Scientist: The target is tetracycline repressor protein class D: MAAKPGGKKQPKPGKLPRPSREPRSEPPLSLERIVATAVELLDTQGIDGLTMRRLADRLGSGVMSLYWHVDNKEDVFDLALDKVLESRAPPEKAKPQGWREEAVYVLEDWRASMLRHPWSASLLPRRALGPNILGRLELLANTLSKAGVADADLNVAIWSLWNHVMGSTITRASFDMSDDDRAAAQQRLTSLSERYPKIERSRLLLDNDWDGTFRKGLDYLLDGLAPIR

The starting nanobody, numbered sequentially along its chain, is: DVQLVESGGGLVQAGGSLRLSCAASGFTFSDHVMYWGRQAPGKGREWVSGINPSADVTAYASSVKGRFTISRDNAKNTLYLQMNNLKPEDTALYYCARRVNTLNGEFYWGQGTQVTVSS

This is the structural model for those sequences.
Amino acid sequence: MAAKPGGKKQPKPGKLPRPSREPRSEPPLSLERIVATAVELLDTQGIDGLTMRRLADRLGSGVMSLYWHVDNKEDVFDLALDKVLESRAPPEKAKPQGWREEAVYVLEDWRASMLRHPWSASLLPRRALGPNILGRLELLANTLSKAGVADADLNVAIWSLWNHVMGSTITRASFDMSDDDRAAAQQRLTSLSERYPKIERSRLLLDNDWDGTFRKGLDYLLDGLAPIR
Amino acid sequence: DVQLVESGGGLVQAGGSLRLSCAASGFTFSDHVMYWGRQAPGKGREWVSGINPSADVTAYASSVKGRFTISRDNAKNTLYLQMNNLKPEDTALYYCARRVNTLNGEFYWGQGTQVTVSS
């Protein structure tokens, strides 16, 4: 009731009536609409394209109407990131059989989501983890437990697989060499083949099976994790 | 712990001015939208004004627009409300507020500072 002298005063939560709506929003402005529109801006204009003013303009609302739902742009980034990383259940007829197929599905689904939204790979390492991202990590942890990974090893196992998804996604999303540029780079490597014969022979710059490379790398990691008893 | 402490209220004649302050602690003040609300005797709480973290976006209830000015000093963790041309209908307990989180409509409130405008 009354605050004690010299003690801490803690405000109690309560409701504050919302400001009058601007008539330009149809339908009413919602957090879902804000997040969906933010994803569109990020997809079309990248991280630098998202500002509170551009978001309000796209929504047909005043900027203060956004601030009734979120405190800042960083909140919007976190919500958009979590939205695009929502996991997708496999079709019933393609449901994974066993822990290994489950791990492959979970990690390939994760990678596919990030490739559809390339900005997500550069944001995720710097952000708090939302419920959808945490759900993916928990599902992965359960799958690894089925494979026999002890609780004490889950930290390393999860981070190893996380790094594979993140690294492959960032690398693929950043790769911007034309066929001509790749051919020229390989020709230069060929002219240096006496110094670097192994990487010249590997055709490192010409063979671009990104999906296959990701999957084989994943198999290497899962083979290493599964023998742990 | 979130703490919001208002000050600067008092008795003033109609047409006068007051400047309210709100000292904030227990959170990163510069990351939050801040609000002023008020509650007149016998009435519910009403929104008065809001200001975004960078202070470049403000909004006001129509009843105070043009007379009140919200501002903030992020270095001092302090929110302000300059109230000019006060009217008897501005008599109320004034609170500063901050959203609890983005998922609900709840706000942390201060205990308020009384403003009384005599005619």

All structures and binding outcomes here are computed predictions, not measurements.

The first round changes the binder with G50R/N52D/R99I/G105A. What happens?

Colleague: R99, in CDR3, forms a salt bridge with target D71, hydrogen bonds to the backbone of Y67 and W68, and lies against W68 and H69. In CDR2, N52 rests on target Y67 and G50 grazes M64, while G105 in CDR3 skims target G14 to L16. The variant is a far poorer predicted binder, with no reliable pose, so the start remains the parent. Isoleucine cannot replace arginine's polar bonds, a plausible cause, though the other changes may contribute.

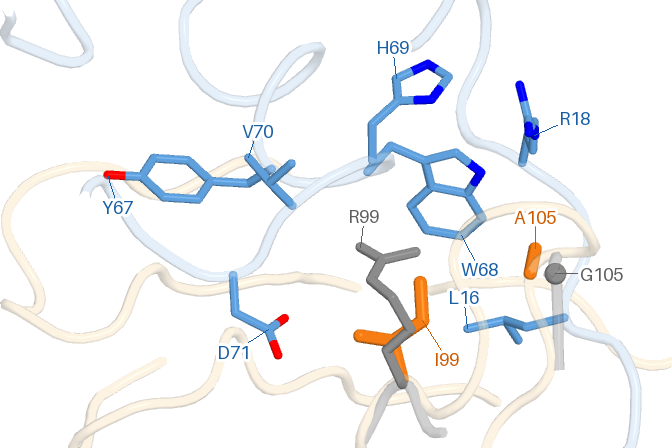
R99I/G105A overlaid on the parent's pose near target L16, R18 and Y67 to D71, with old side chains gray, new ones orange and target residues blue. In every panel, a dashed line is a polar contact in that particular model; the discussion ignores those that don't recur across predictions.

Scientist: What about D31R?

Colleague: D31, in CDR1, hydrogen bonds through its backbone to target N72. The change comes out ahead in the prediction and joins the parent. Arginine keeps that bond, and binder R99 loses its packing against target W68, so contacts don't explain the gain. A positive charge may simply suit the neighborhood of target D71 and E74.

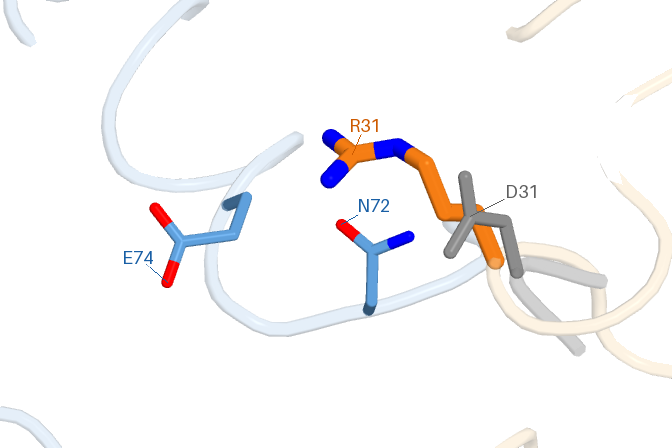
D31R beside target N72 and E74.

Scientist: And N52R?

Colleague: N52 sits against target Y67. Arginine here underperforms badly in silico, leaving no dependable pose. As the sole change, it suggests that this spot cannot accommodate a long, charged side chain.

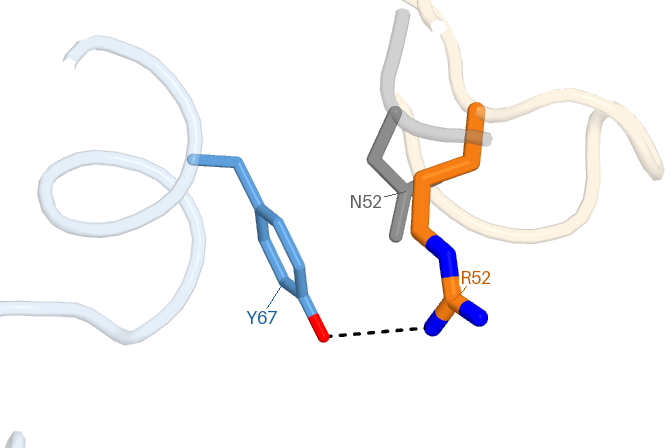
N52R beside target Y67.

Scientist: How does Y35F/I51V/A97L/R99D fare?

Colleague: Y35, in CDR1, touches target L16 and W68 and hydrogen bonds to the Y67 backbone. I51 in CDR2 brushes target M64, A97 in CDR3 brushes L16, and R99 pairs with D71. This set falls far behind in the prediction and cannot be placed with confidence. Aspartate probably repels target D71, and phenylalanine lacks the bonding hydroxyl, but neither effect is isolated.

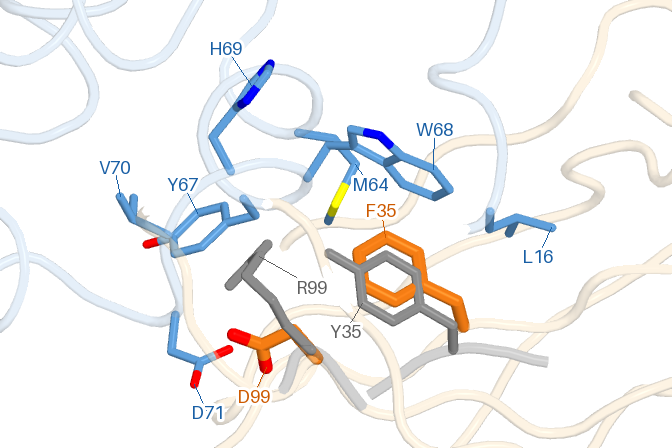
R99D/Y35F with target L16, M64 and Y67 to D71.

Scientist: What does R31S/V57A do?

Colleague: R31 has the backbone bond to target N72, and V57, in CDR2, nestles against target V63, M64 and Y67. The pair is expected to hurt. Serine keeps the bond, but alanine reaches only M64, and binder Y35 loses target L16. Either reduced packing or the lost positive charge could be responsible.

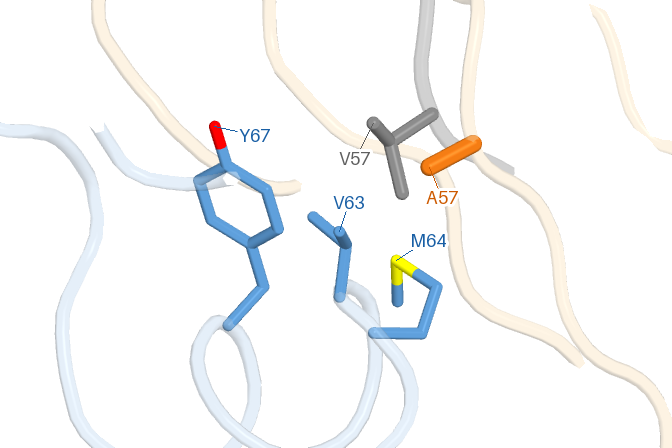
V57A with target V63, M64 and Y67.

Scientist: And V57A/T102V?

Colleague: V57 covers that same patch, while T102, in CDR3, only skims target L31, H69, V70, D75 and L79. This is a poorer predicted binder. V102 settles against V70, D75 and L79, but A57 hardly reaches M64. Binder R99 gains a bond to the target H69 backbone while losing V70, and binder H32 and V33 lose packing and a backbone bond, respectively, with target D71. The losses seem to outweigh the gains.

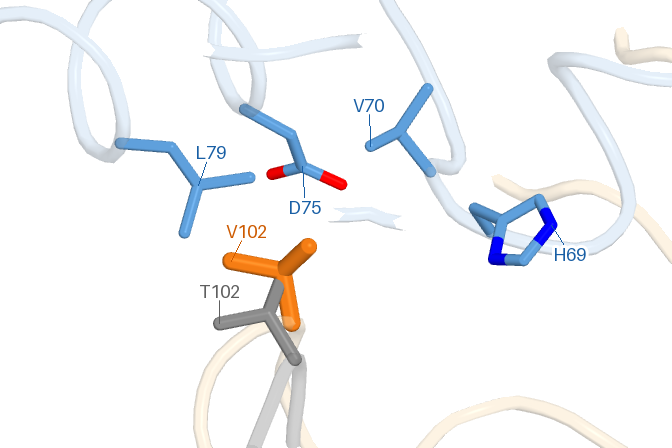
T102V with target H69, V70, D75 and L79.

Scientist: What comes of R99H/F107H?

Colleague: R99 holds target D71 and the nearby backbone. F107, also in CDR3, lies against target L16 and W68 and bonds backbone to backbone with G14. The variant underperforms heavily in silico, without a trustworthy pose. Histidine is shorter than arginine, mostly uncharged, and more polar than phenylalanine, so it may fill neither role.

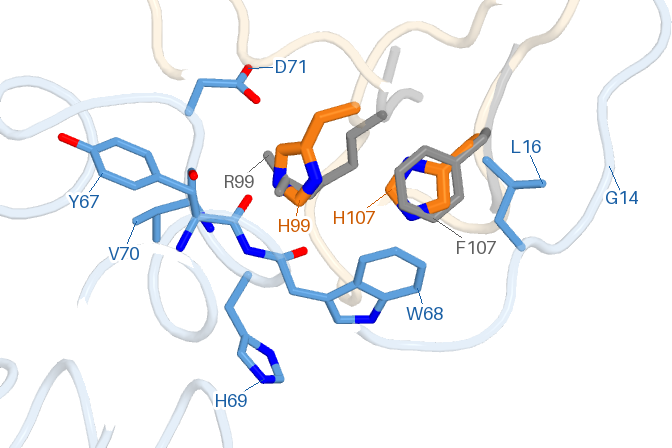
R99H/F107H with target G14, L16 and Y67 to D71.

Scientist: How about T102V/F107Y?

Colleague: T102 has its glancing contacts around target L79, and F107 rests on target L16 and W68. The prediction puts this pair behind the parent. V102 again meets V70, D75 and L79. Y107 keeps G14 and L16 but loses W68, and binder V33 loses its bond to target D71. The added hydroxyl may fit poorly, though the valine could share the blame.

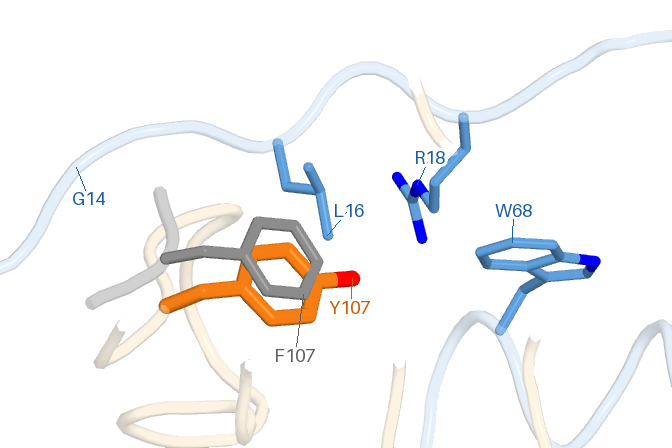
F107Y with target G14, L16, R18 and W68.

Scientist: What happens with Y35R/R99E?

Colleague: Both old residues bond to the target Y67 backbone, with Y35 also touching L16 and W68, and R99 pairing with D71. The result is a much poorer predicted binder whose pose is uncertain. Glutamate would face a like charge, and arginine at 35 would bring charge into largely nonpolar surroundings; either could be costly.

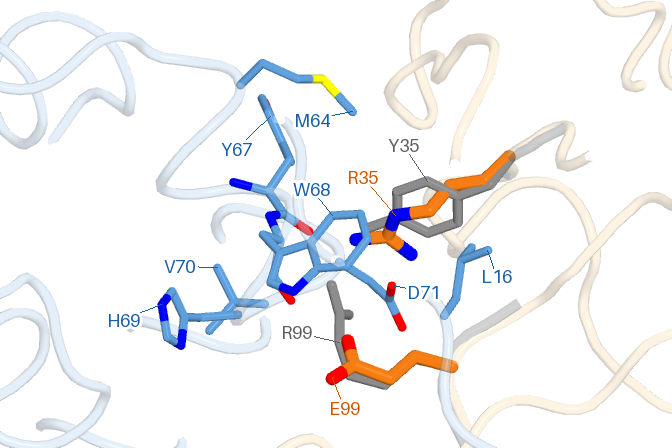
R99E/Y35R overlaid on the parent's pose near target L16, M64 and Y67 to D71.

Scientist: And V33F/E106F?

Colleague: V33, in CDR1, contacts target Y67 and D71 and bonds to D71 through its backbone. E106, in CDR3, lies along target P13 and G14. These changes are expected to hurt greatly. F33 touches M64 and Y67 but gives up D71, while F106 keeps its neighbors and adds K15. The bulky ring at 33 may displace CDR1 from D71, although its effect isn't separated from that of F106.

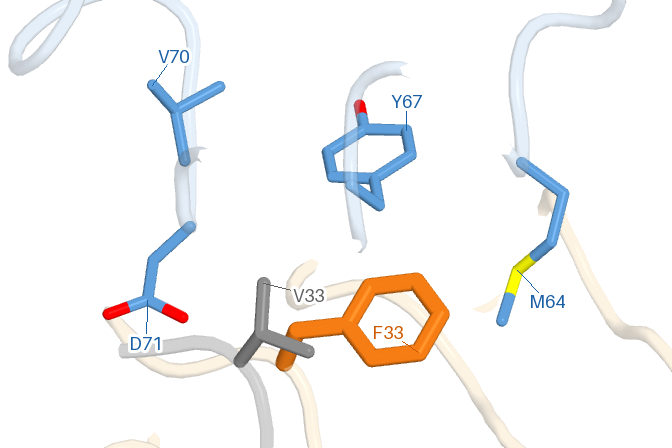
V33F with target M64, Y67, V70 and D71.

Scientist: What about R31K/G50E/A97D/E106D?

Colleague: R31 bonds to target N72, G50 and A97 lightly touch target M64 and L16, and E106 lies along P13 and G14. The variant comes out far behind in the prediction, with no convincing pose. The changes at 31 and 106 preserve charge, so suspicion falls more on placing acids where tiny residues face nonpolar ones.

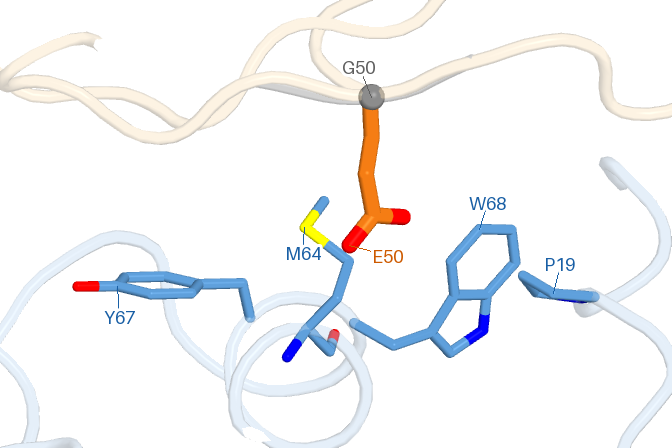
G50E overlaid on the parent's pose near target P19, M64, Y67 and W68.

Scientist: How does R31K/V33A/G50E/R99I compare?

Colleague: R31 bonds to target N72, G50 grazes M64, and both V33 and R99 engage Y67 and D71. It underperforms by a wide margin in silico, and no reliable pose emerges. Losing the salt bridge, trimming V33 and crowding an acid into position 50 could each contribute. The parent still carries only D31R.

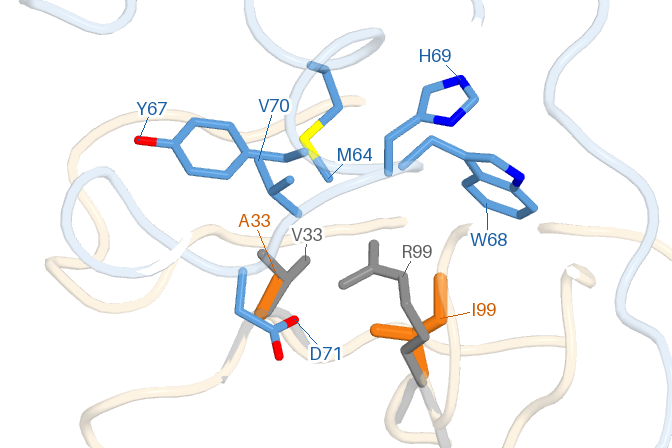
R99I/V33A overlaid on the parent's pose near target M64 and Y67 to D71.

Scientist: What does Y35W/L103R do?

Colleague: Y35 touches target L16 and W68 and bonds to the Y67 backbone, while L103, in CDR3, scarcely reaches target L31. The pair outperforms in silico and becomes the parent. W35 gives up the hydrogen bond and L16 but spreads across target P19, M64, Y67 and W68. R103 forms a salt bridge with target D82 and leans on P131. The broader ring, the new charge pair or both may account for the gain.

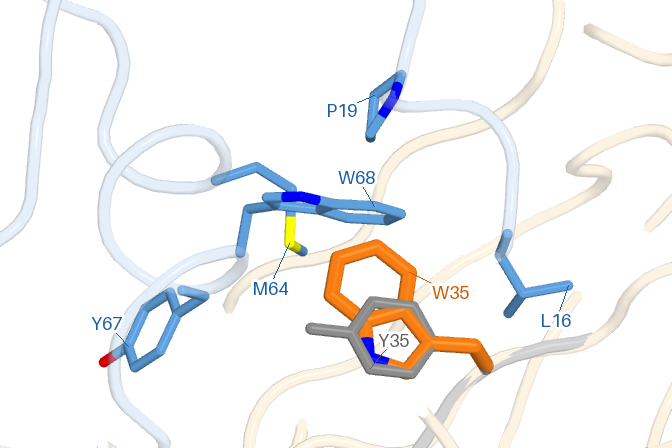
Y35W with target L16, P19, M64, Y67 and W68.

Scientist: And H32Y/V57A/T102V/G105Q?

Colleague: In this parent, H32 in CDR1 touches and hydrogen bonds to target D71, V57 covers V63, M64 and Y67, T102 rests on L79, and G105 has no steady contact. The variant is a better predicted binder, and its changes are kept. Y32 lies against D71 without the bond, A57 retains only M64, V102 meets V70, D75 and L79, and Q105 brushes target R18, W68 and H69. Binder R45 and P53 gain target P17 and Y67, respectively, while binder N52 loses a bond to Y67 and Y108 loses P11.

V57A/T102V comes out behind on the earlier parent, so its effect may depend on context, or the accompanying changes may offset it.

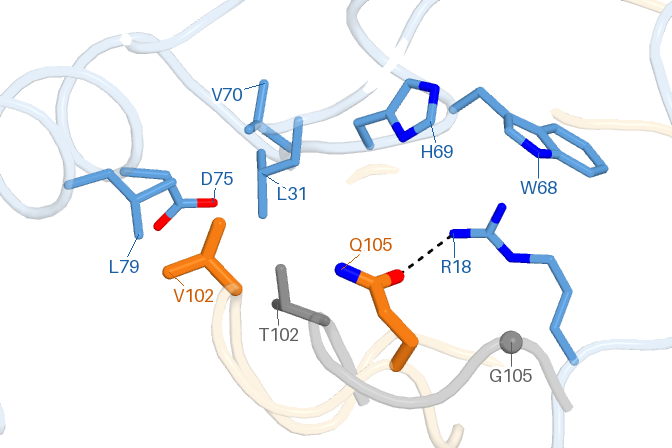
T102V/G105Q with target R18, L31, W68, H69, V70, D75 and L79.

Scientist: Which design is best overall?

Colleague: The one carrying D31R/H32Y/Y35W/V57A/T102V/L103R/G105Q, a far better predicted binder than the start, with a confidently modelled interface: DVQLVESGGGLVQAGGSLRLSCAASGFTFSRYVMWWGRQAPGKGREWVSGINPSADATAYASSVKGRFTISRDNAKNTLYLQMNNLKPEDTALYYCARRVNVRNQEFYWGQGTQVTVSS

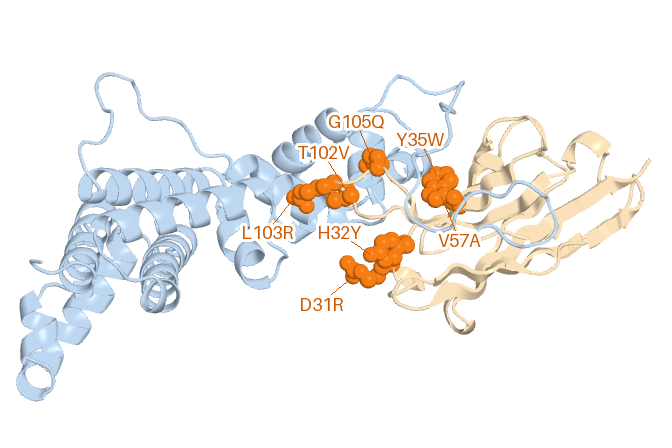
The final complex, with the target pale blue, the binder pale orange and side chains that differ from the start as orange spheres.

Scientist: So what does this target want from a binder?

Colleague: The predictions favor a grip centered on target Y67 to D71. Binder R99 supplies the salt bridge and bonds to the backbone; every variant replacing it falls far behind, though always with other changes present. Compact V33 and N52 sit against Y67, Y32 meets D71, and a broad aromatic at 35 covers target M64 and W68.

Around that core, they favor arginine over aspartate at binder 31. The best design also has V102 against target V70, D75 and L79, and R103 against L79 and P131, though neither is tested alone and the D82 salt bridge does not persist.

They argue against arginine at binder 52 and, less certainly because the changes come in groups, against charge at 35, 50 or 97, a bulky ring at 33, and more polar rings in place of F107.